Q: A phenylalanine on a target helix sits ringed by aromatic side chains from an 89-residue minibinder. The target is a post-transcriptional regulator from Bacillaceae.

Its sequence, possibly a single domain, is: MGHLTLADYLEQLWVKGFKLSDEQVRFIYFGKQYTGANDDLARVAIKTTLRLQYQFDGSFYISLLELLKEHNIGTRQDAIALFKKKGLQ

The starting binder is: MDIIFELRLRALLKLLKFAEKIIAKLAKDGELDEDQDEEVEEILEIAKKIRKFLESGDADPDDIEKYFKDITKIFTILFSSKAFKKIFR

This is the structural model for those sequences.
Amino acid sequence: MGHLTLADYLEQLWVKGFKLSDEQVRFIYFGKQYTGANDDLARVAIKTTLRLQYQFDGSFYISLLELLKEHNIGTRQDAIALFKKKGLQ
Amino acid sequence: MDIIFELRLRALLKLLKFAEKIIAKLAKDGELDEDQDEEVEEILEIAKKIRKFLESGDADPDDIEKYFKDITKIFTILFSSKAFKKIFR
Repeated sequence: MGHLTLADYLEQLWVKGFKLSDEQVRFIYFGKQYTGANDDLARVAIKTTLRLQYQFDGSFYISLLELLKEHNIGTRQDAIALFKKKGLQ
Repeated sequence: MDIIFELRLRALLKLLKFAEKIIAKLAKDGELDEDQDEEVEEILEIAKKIRKFLESGDADPDDIEKYFKDITKIFTILFSSKAFKKIFR
């Protein structure tokens, strides 16, 4: 299907009961800009964080984006593959 | 467990270095708001404690999580400031 923007994804999380605070949302956008990630990478990092930590954890989120940057990952599929390879699924 | 700990430690160190660079640049350029003096002192003290801890080699997951919560809060405060907007425009 079409691409899901980060804002659309965060709205979907809110509807599903993952009600991120304004502070957490600001940190999400900071991390995306700080690492140079696109919306797809930010979404994968958030999803992985929630799956592995059972809550939003800013340190883990940023660390995932840094890992993607270090490996020059630019797509959702490559990010998922890298995380799977690293045991972060 | 070990990879999550390592990722958080790396993220903490990088965020601390980045915060120090932001504050040093803003102080050098004379662009810090007077209200931010206490927040700047807190960031520098936290950075000092964490670097000393890391140099000791006794990285404890509970201590790292505590320090990461502190730096995340400080970045959230910085996100609201004119200093942040000037750096990330």

Which residue is that, and what kind of evidence describes it?

A: It is the target's Phe30, which forms an aromatic patch with Phe27 and Tyr34. All structures and outcomes here are computed predictions, untested at the bench.

Q: Round one swaps the binder's Leu7 to Lys and Phe79 to Leu. Leu7 grazes target Ser63 and Leu88, while Phe79 rests on target Arg26 and Phe30. What happens?

A: The pair is predicted to impair binding severely, so the starting binder remains the working design. No reliable placement emerges, leaving no contacts to explain which swap is responsible.

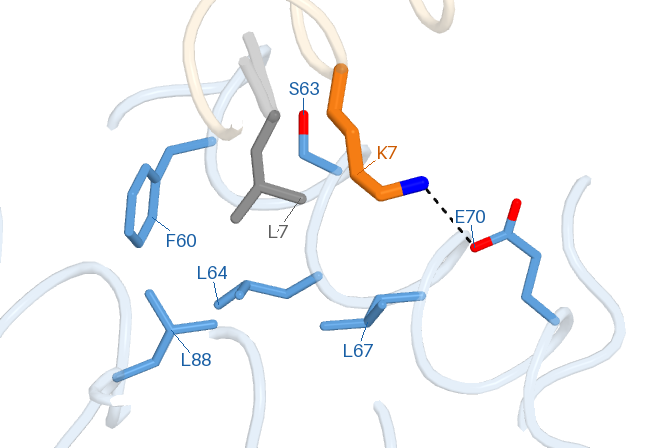
Leu7 to Lys, with the old side chain gray, the new one orange, and target residues including Ser63, Leu67 and Leu88 blue. Each close-up shows one of several predicted models, with close polar atoms joined by dashes; only those that persist from model to model count as bonds in the text.

Q: What about Arg8 to Lys with Phe88 to Met? Arg8 hydrogen-bonds to target Gln53 and forms a salt bridge with Asp57; Phe88 lies against target Phe30 and Gln33.

A: This version is more likely to bind, by the model, and becomes the working design. Lys8 keeps the bridge and trades Gln53 for target Ser59 and Phe60, while Met88 gains a backbone hydrogen bond with Gln33. Slimmer side chains may settle more easily, though neither swap can be credited alone.

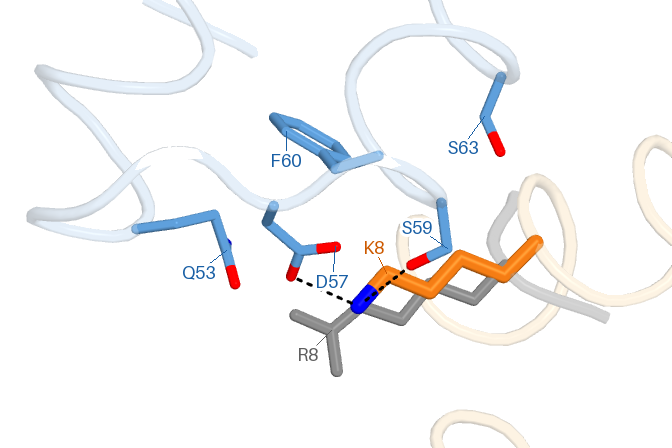
Arg8 to Lys, near target Gln53, Asp57, Ser59 and Phe60.

Q: Thr76 only brushes target Glu23. How does Thr76 to Val fare?

A: Predicted binding is about the same, and threonine stays. Valine meets target Arg26 and Phe27, but binder Phe18 slips off Phe30, so gains and losses may cancel.

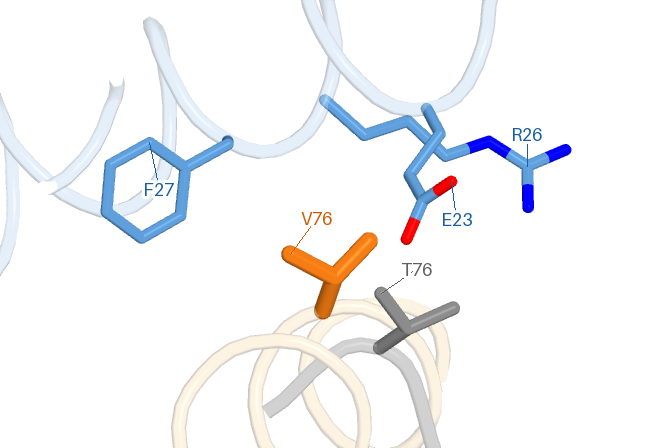
Thr76 to Val, beside target Glu23, Arg26 and Phe27.

Q: One turn earlier on the third helix, Thr72 touches target Glu23 and Phe27. And Thr72 to Met?

A: It is predicted to improve binding and is kept. Met72 lies on Phe27, which binder Leu15 and Phe68 now reach too. Hydrogen bonds to target Ser59 and Ser63 disappear, but fuller nonpolar cover of the ring plausibly outweighs them.

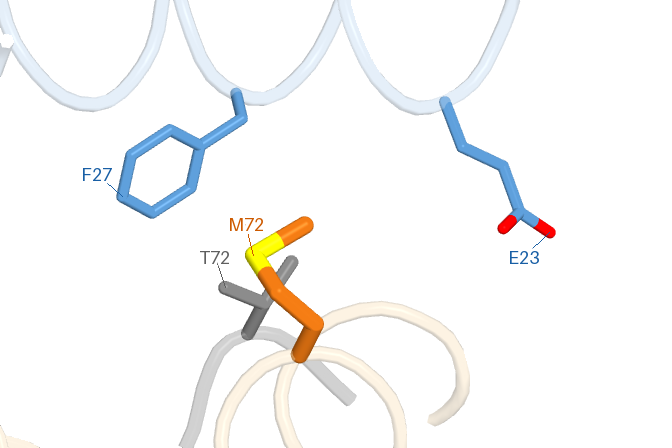
Thr72 to Met, beside target Glu23 and Phe27.

Q: Next come Leu7 to Glu and Phe18 to Leu, on the first helix. Leu7 now contacts target Leu67, and Phe18 spans target Phe30 and Tyr34. What follows?

A: The design is far less likely to bind, by the model, and is dropped. Its docking is too uncertain to read. A charge beside a leucine could be costly, as could losing a ring from the aromatic patch.

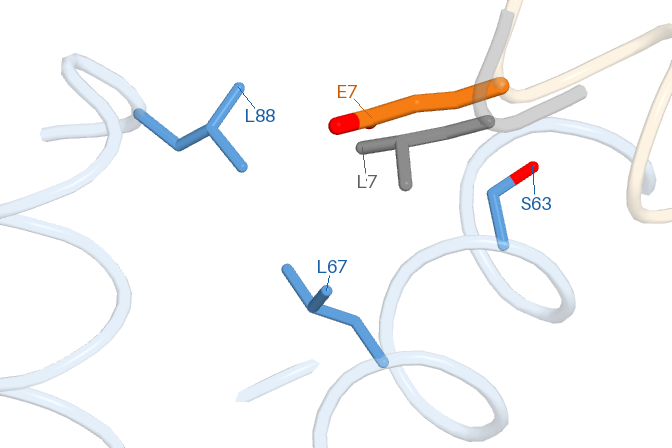
Leu7 to Glu, near target Ser63, Leu67 and Leu88.

Q: Ala19, on the same helix, has no lasting contact with the target. What does Ala19 to Phe do?

A: It is predicted to improve binding greatly and joins the working design. The new ring reaches target Phe30, probably filling space that a methyl group leaves open. Meanwhile binder Phe75 gains target Arg26 and Phe27, and binder Phe79 leaves Phe30.

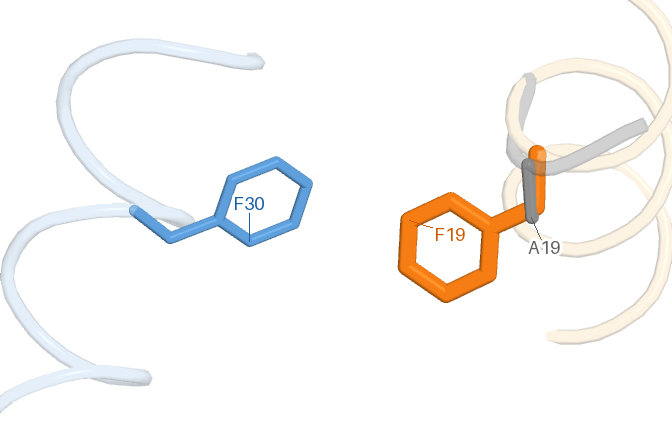
Ala19 to Phe, with target Phe30.

Q: Arg10 pairs with target Glu70, and Met72 sits against target Glu23 and Phe27. How about Arg10 to Leu plus Met72 to Lys?

A: By the model, binding becomes much less likely, so neither is kept. Leu10 loses the salt bridge, Lys72 merely skims Glu23, and binder Leu15 parts from target Phe27 and Ile62. Lost charge pairing and lost packing may both contribute.

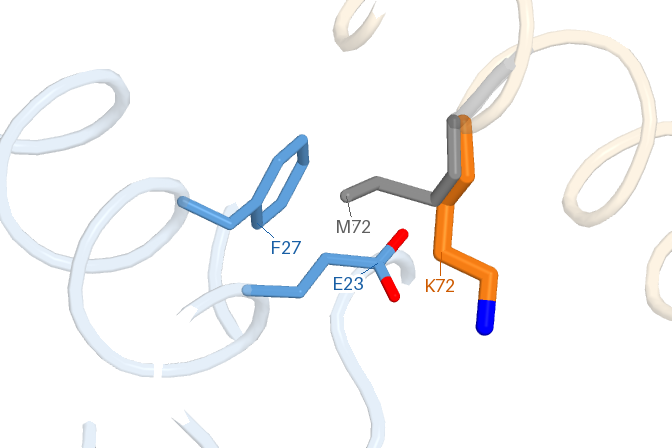
Met72 to Lys, beside target Glu23 and Phe27.

Q: Phe79 now leans only on target Arg26, and the terminal Arg89 grazes target Gln33. What of Phe79 to Asp with Arg89 to Ser?

A: Together they are predicted to improve binding, and both carry forward. Asp79 forms a salt bridge with Arg26, while Ser89 makes no stable contact. The new charge pair is the likelier cause, although this round does not isolate it.

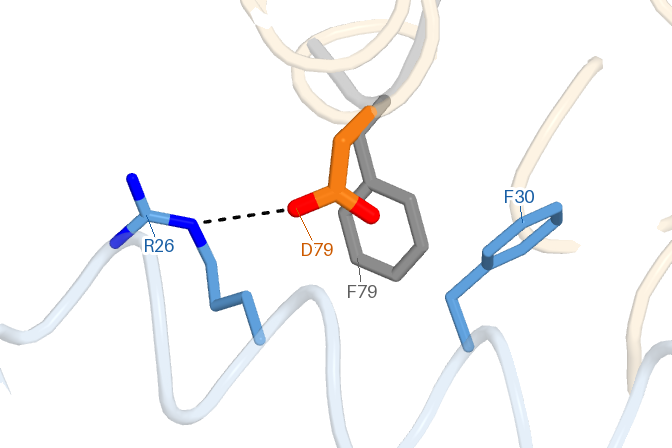
Phe79 to Asp, near target Arg26 and Phe30.

Q: Ile4 rests on target Phe60; Ala47, in the second helix, is off the interface. What comes of Ile4 to Thr and Ala47 to Gly?

A: The result is less likely to bind, by the model, and the working design stands. Thr4 still touches Phe60 and Gly47 stays clear of the target, so the contacts offer no explanation.

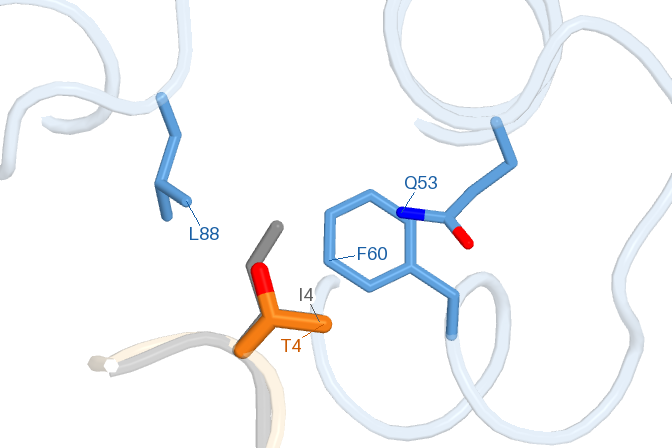
Ile4 to Thr, near target Gln53, Phe60 and Leu88.

Q: And Ala47 to Gly alone, at that noncontacting position?

A: It is predicted to impair binding and is discarded. There is still no target contact. Glycine makes a backbone more flexible, so it may destabilize the binder's second helix.

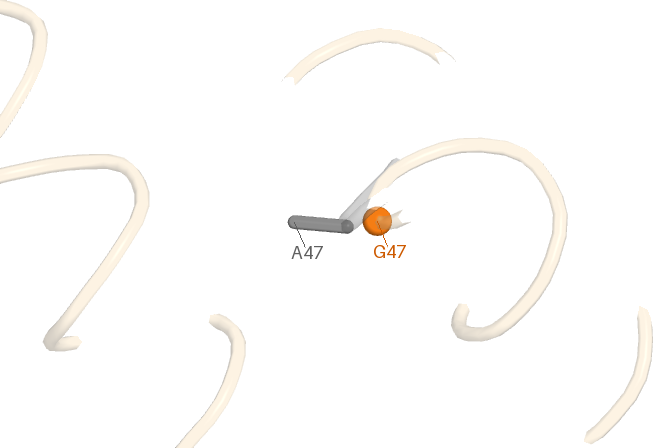
Ala47 to Gly, with no target residue near enough to show.

Q: Then Ile4 to Thr alone, where isoleucine meets target Phe60?

A: The design is about as likely to bind, by the model, and Ile4 stays. Threonine, also branched near the backbone, preserves the contact. That points to glycine as the source of the pair's loss.

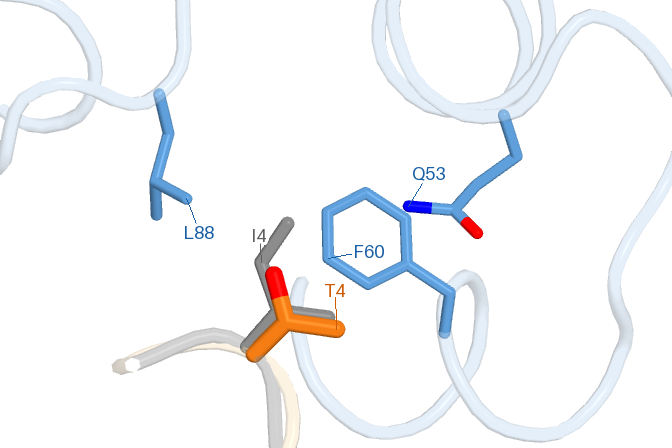
Ile4 to Thr, with target Gln53, Phe60 and Leu88.

Q: Its neighbor Ile3 lies against target Lys86. Does Ile3 to Leu matter?

A: Predicted binding holds level, and the swap is not adopted. Leucine touches target Leu88 as well as Lys86, but extra contact at this edge seems to add little.

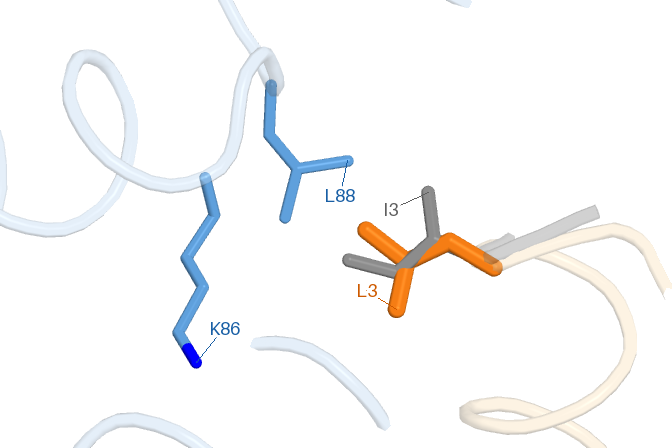
Ile3 to Leu, beside target Lys86 and Leu88.

Q: Phe53, in the second helix, makes no consistent target contact. What about Phe53 to Leu?

A: That makes binding less likely, by the model, so phenylalanine remains. Leucine does not engage the target either. The larger ring may support the binder's own fold, which interface contacts cannot confirm.

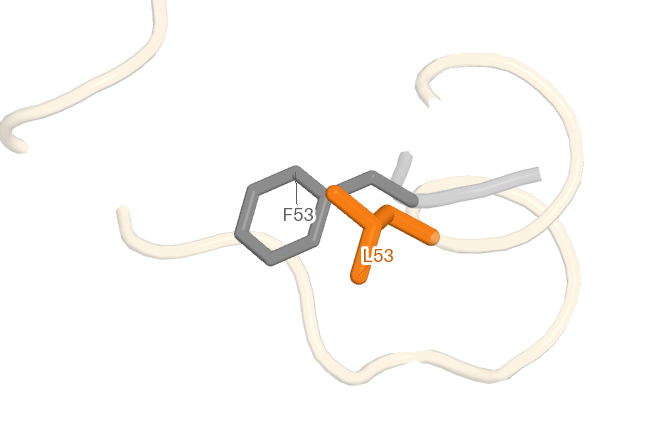
Phe53 to Leu, with no target residue within drawing range.

Q: How does Arg10 to Lys turn out, given arginine's salt bridge with target Glu70?

A: It leaves predicted binding essentially unchanged, and the working design keeps arginine. Lysine makes the same bridge, suggesting that either positive side chain serves.

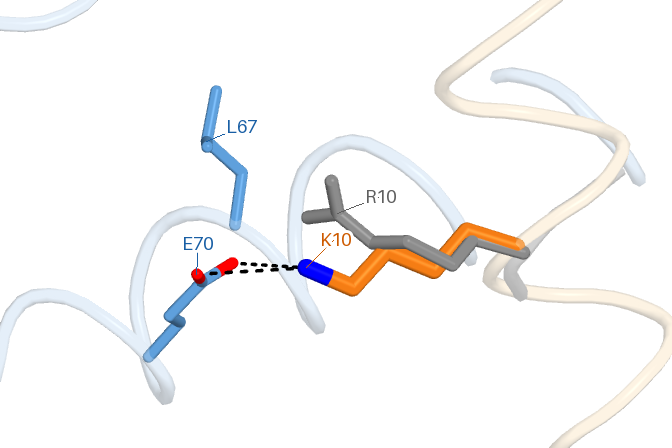
Arg10 to Lys, near target Leu67 and Glu70.

Q: Phe19 contacts target Phe30, and Met72 contacts target Glu23 and Phe27. What happens with Phe19 to Tyr and Met72 to Leu?

A: These swaps are predicted to impair binding and are set aside. Tyr19 retains Phe30, while Leu72 retains only Phe27. The added hydroxyl or leucine's shorter, branched shape could be at fault; their effects are not separated.

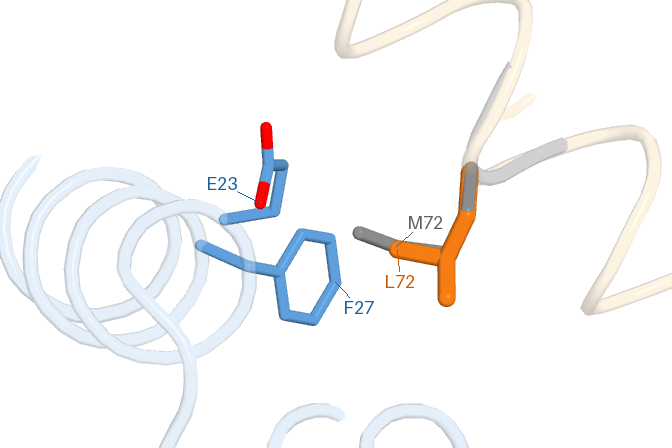
Met72 to Leu, beside target Glu23 and Phe27.

Q: Asp60 sits in a binder loop without target contact, and Ile64 just brushes target Ser59. What about Asp60 to Thr with Ile64 to Leu?

A: Binding is about equally likely, by the model, and neither is taken up. Neither new residue holds on to the target, which may explain the indifference.

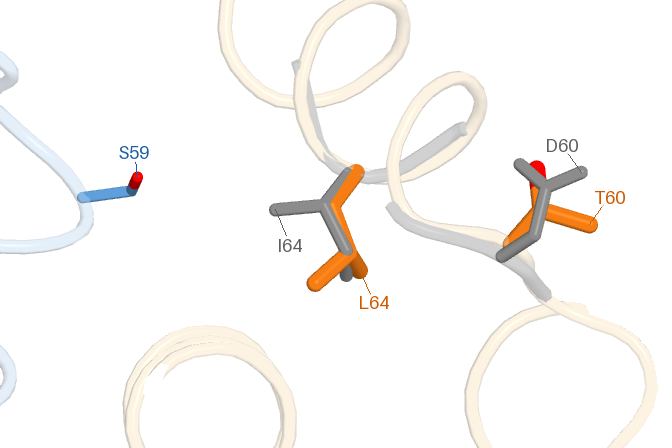
Ile64 to Leu and Asp60 to Thr, with target Ser59.

Q: Suppose Arg10 to Lys and Thr76 to Val come together. Arg10 pairs with target Glu70, and Thr76 now hydrogen-bonds to target Glu23. What then?

A: No appreciable change in binding is predicted, so the working design stays. Lys10 keeps the bridge, and Val76 rests against Glu23. The hydrogen bond appears dispensable.

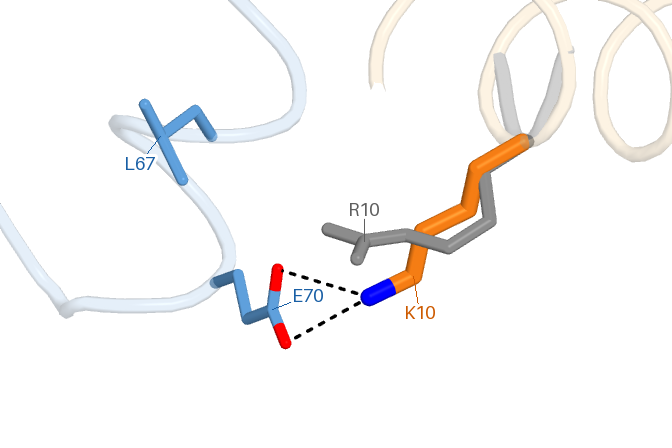
Arg10 to Lys, with target Leu67 and Glu70.

Q: Phe18 covers target Phe30 and Tyr34, while Ile64 skims target Ser59. How do Phe18 to Val and Ile64 to Trp fare?

A: They are predicted to impair binding sharply and are rejected. Trp64 touches and hydrogen-bonds to Ser59, but Val18 loses Phe30. Binder Lys14 also loses its backbone hydrogen bond with Tyr34, and binder Met88 comes away from target Gln33. Thinner cover of the aromatic patch is a plausible cause, though tryptophan's bulk may contribute.

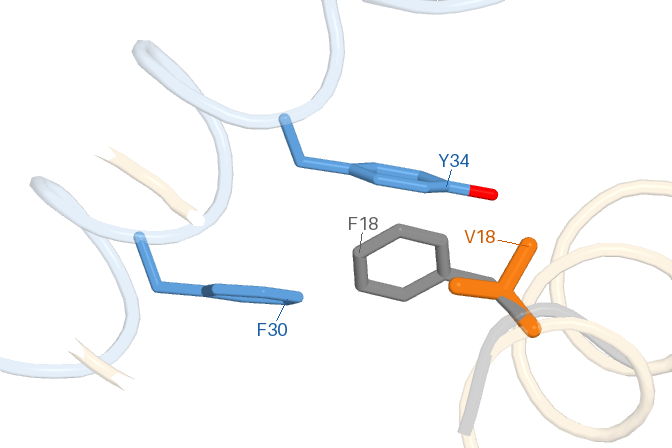
Phe18 to Val, beside target Phe30 and Tyr34.

Q: Which design comes out best overall?

A: The one carrying Arg8 to Lys, Ala19 to Phe, Thr72 to Met, Phe79 to Asp, Phe88 to Met and Arg89 to Ser. By the model, it is far more likely to bind than the start, and its interface is predicted with confidence.

Its sequence is: MDIIFELKLRALLKLLKFFEKIIAKLAKDGELDEDQDEEVEEILEIAKKIRKFLESGDADPDDIEKYFKDIMKIFTILDSSKAFKKIMS

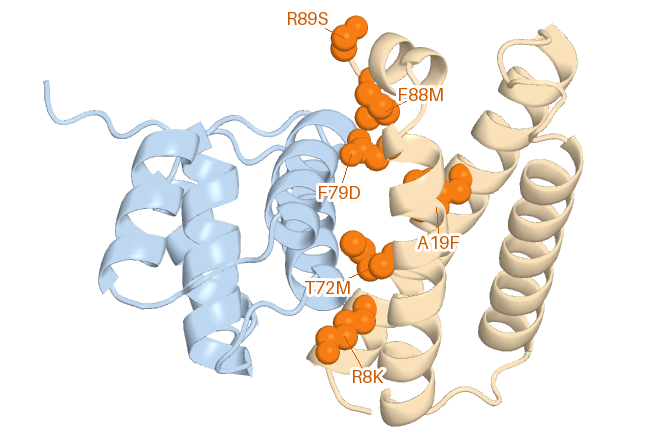
The final complex, with the target pale blue, the binder pale orange, and side chains that differ from the start as orange spheres.

Q: So what does this target want from a binder?

A: The predictions favor generous nonpolar cover of target Phe27, Phe30 and Tyr34, supplied by binder Leu15, Phe18, Phe19, Phe68, Met72, Phe75, Phe84 and Met88. The clearest evidence is for a ring at position 19 and a long, flexible side chain at 72, each supported by a single swap.

Around that patch they favor complementary charges: binder Lys8 opposite target Asp57, arginine or lysine at 10 opposite target Glu70, and probably Asp79 opposite target Arg26. Binder positions 3, 4 and 76 tolerate the similarly sized replacements tried.

They disfavor glycine at binder position 47 and leucine at 53, even though neither meets the target. Charges at 7 or 72, leucine at 10, smaller side chains at 18, and Tyr19 with Leu72 also look worth avoiding, though that evidence comes only from paired swaps.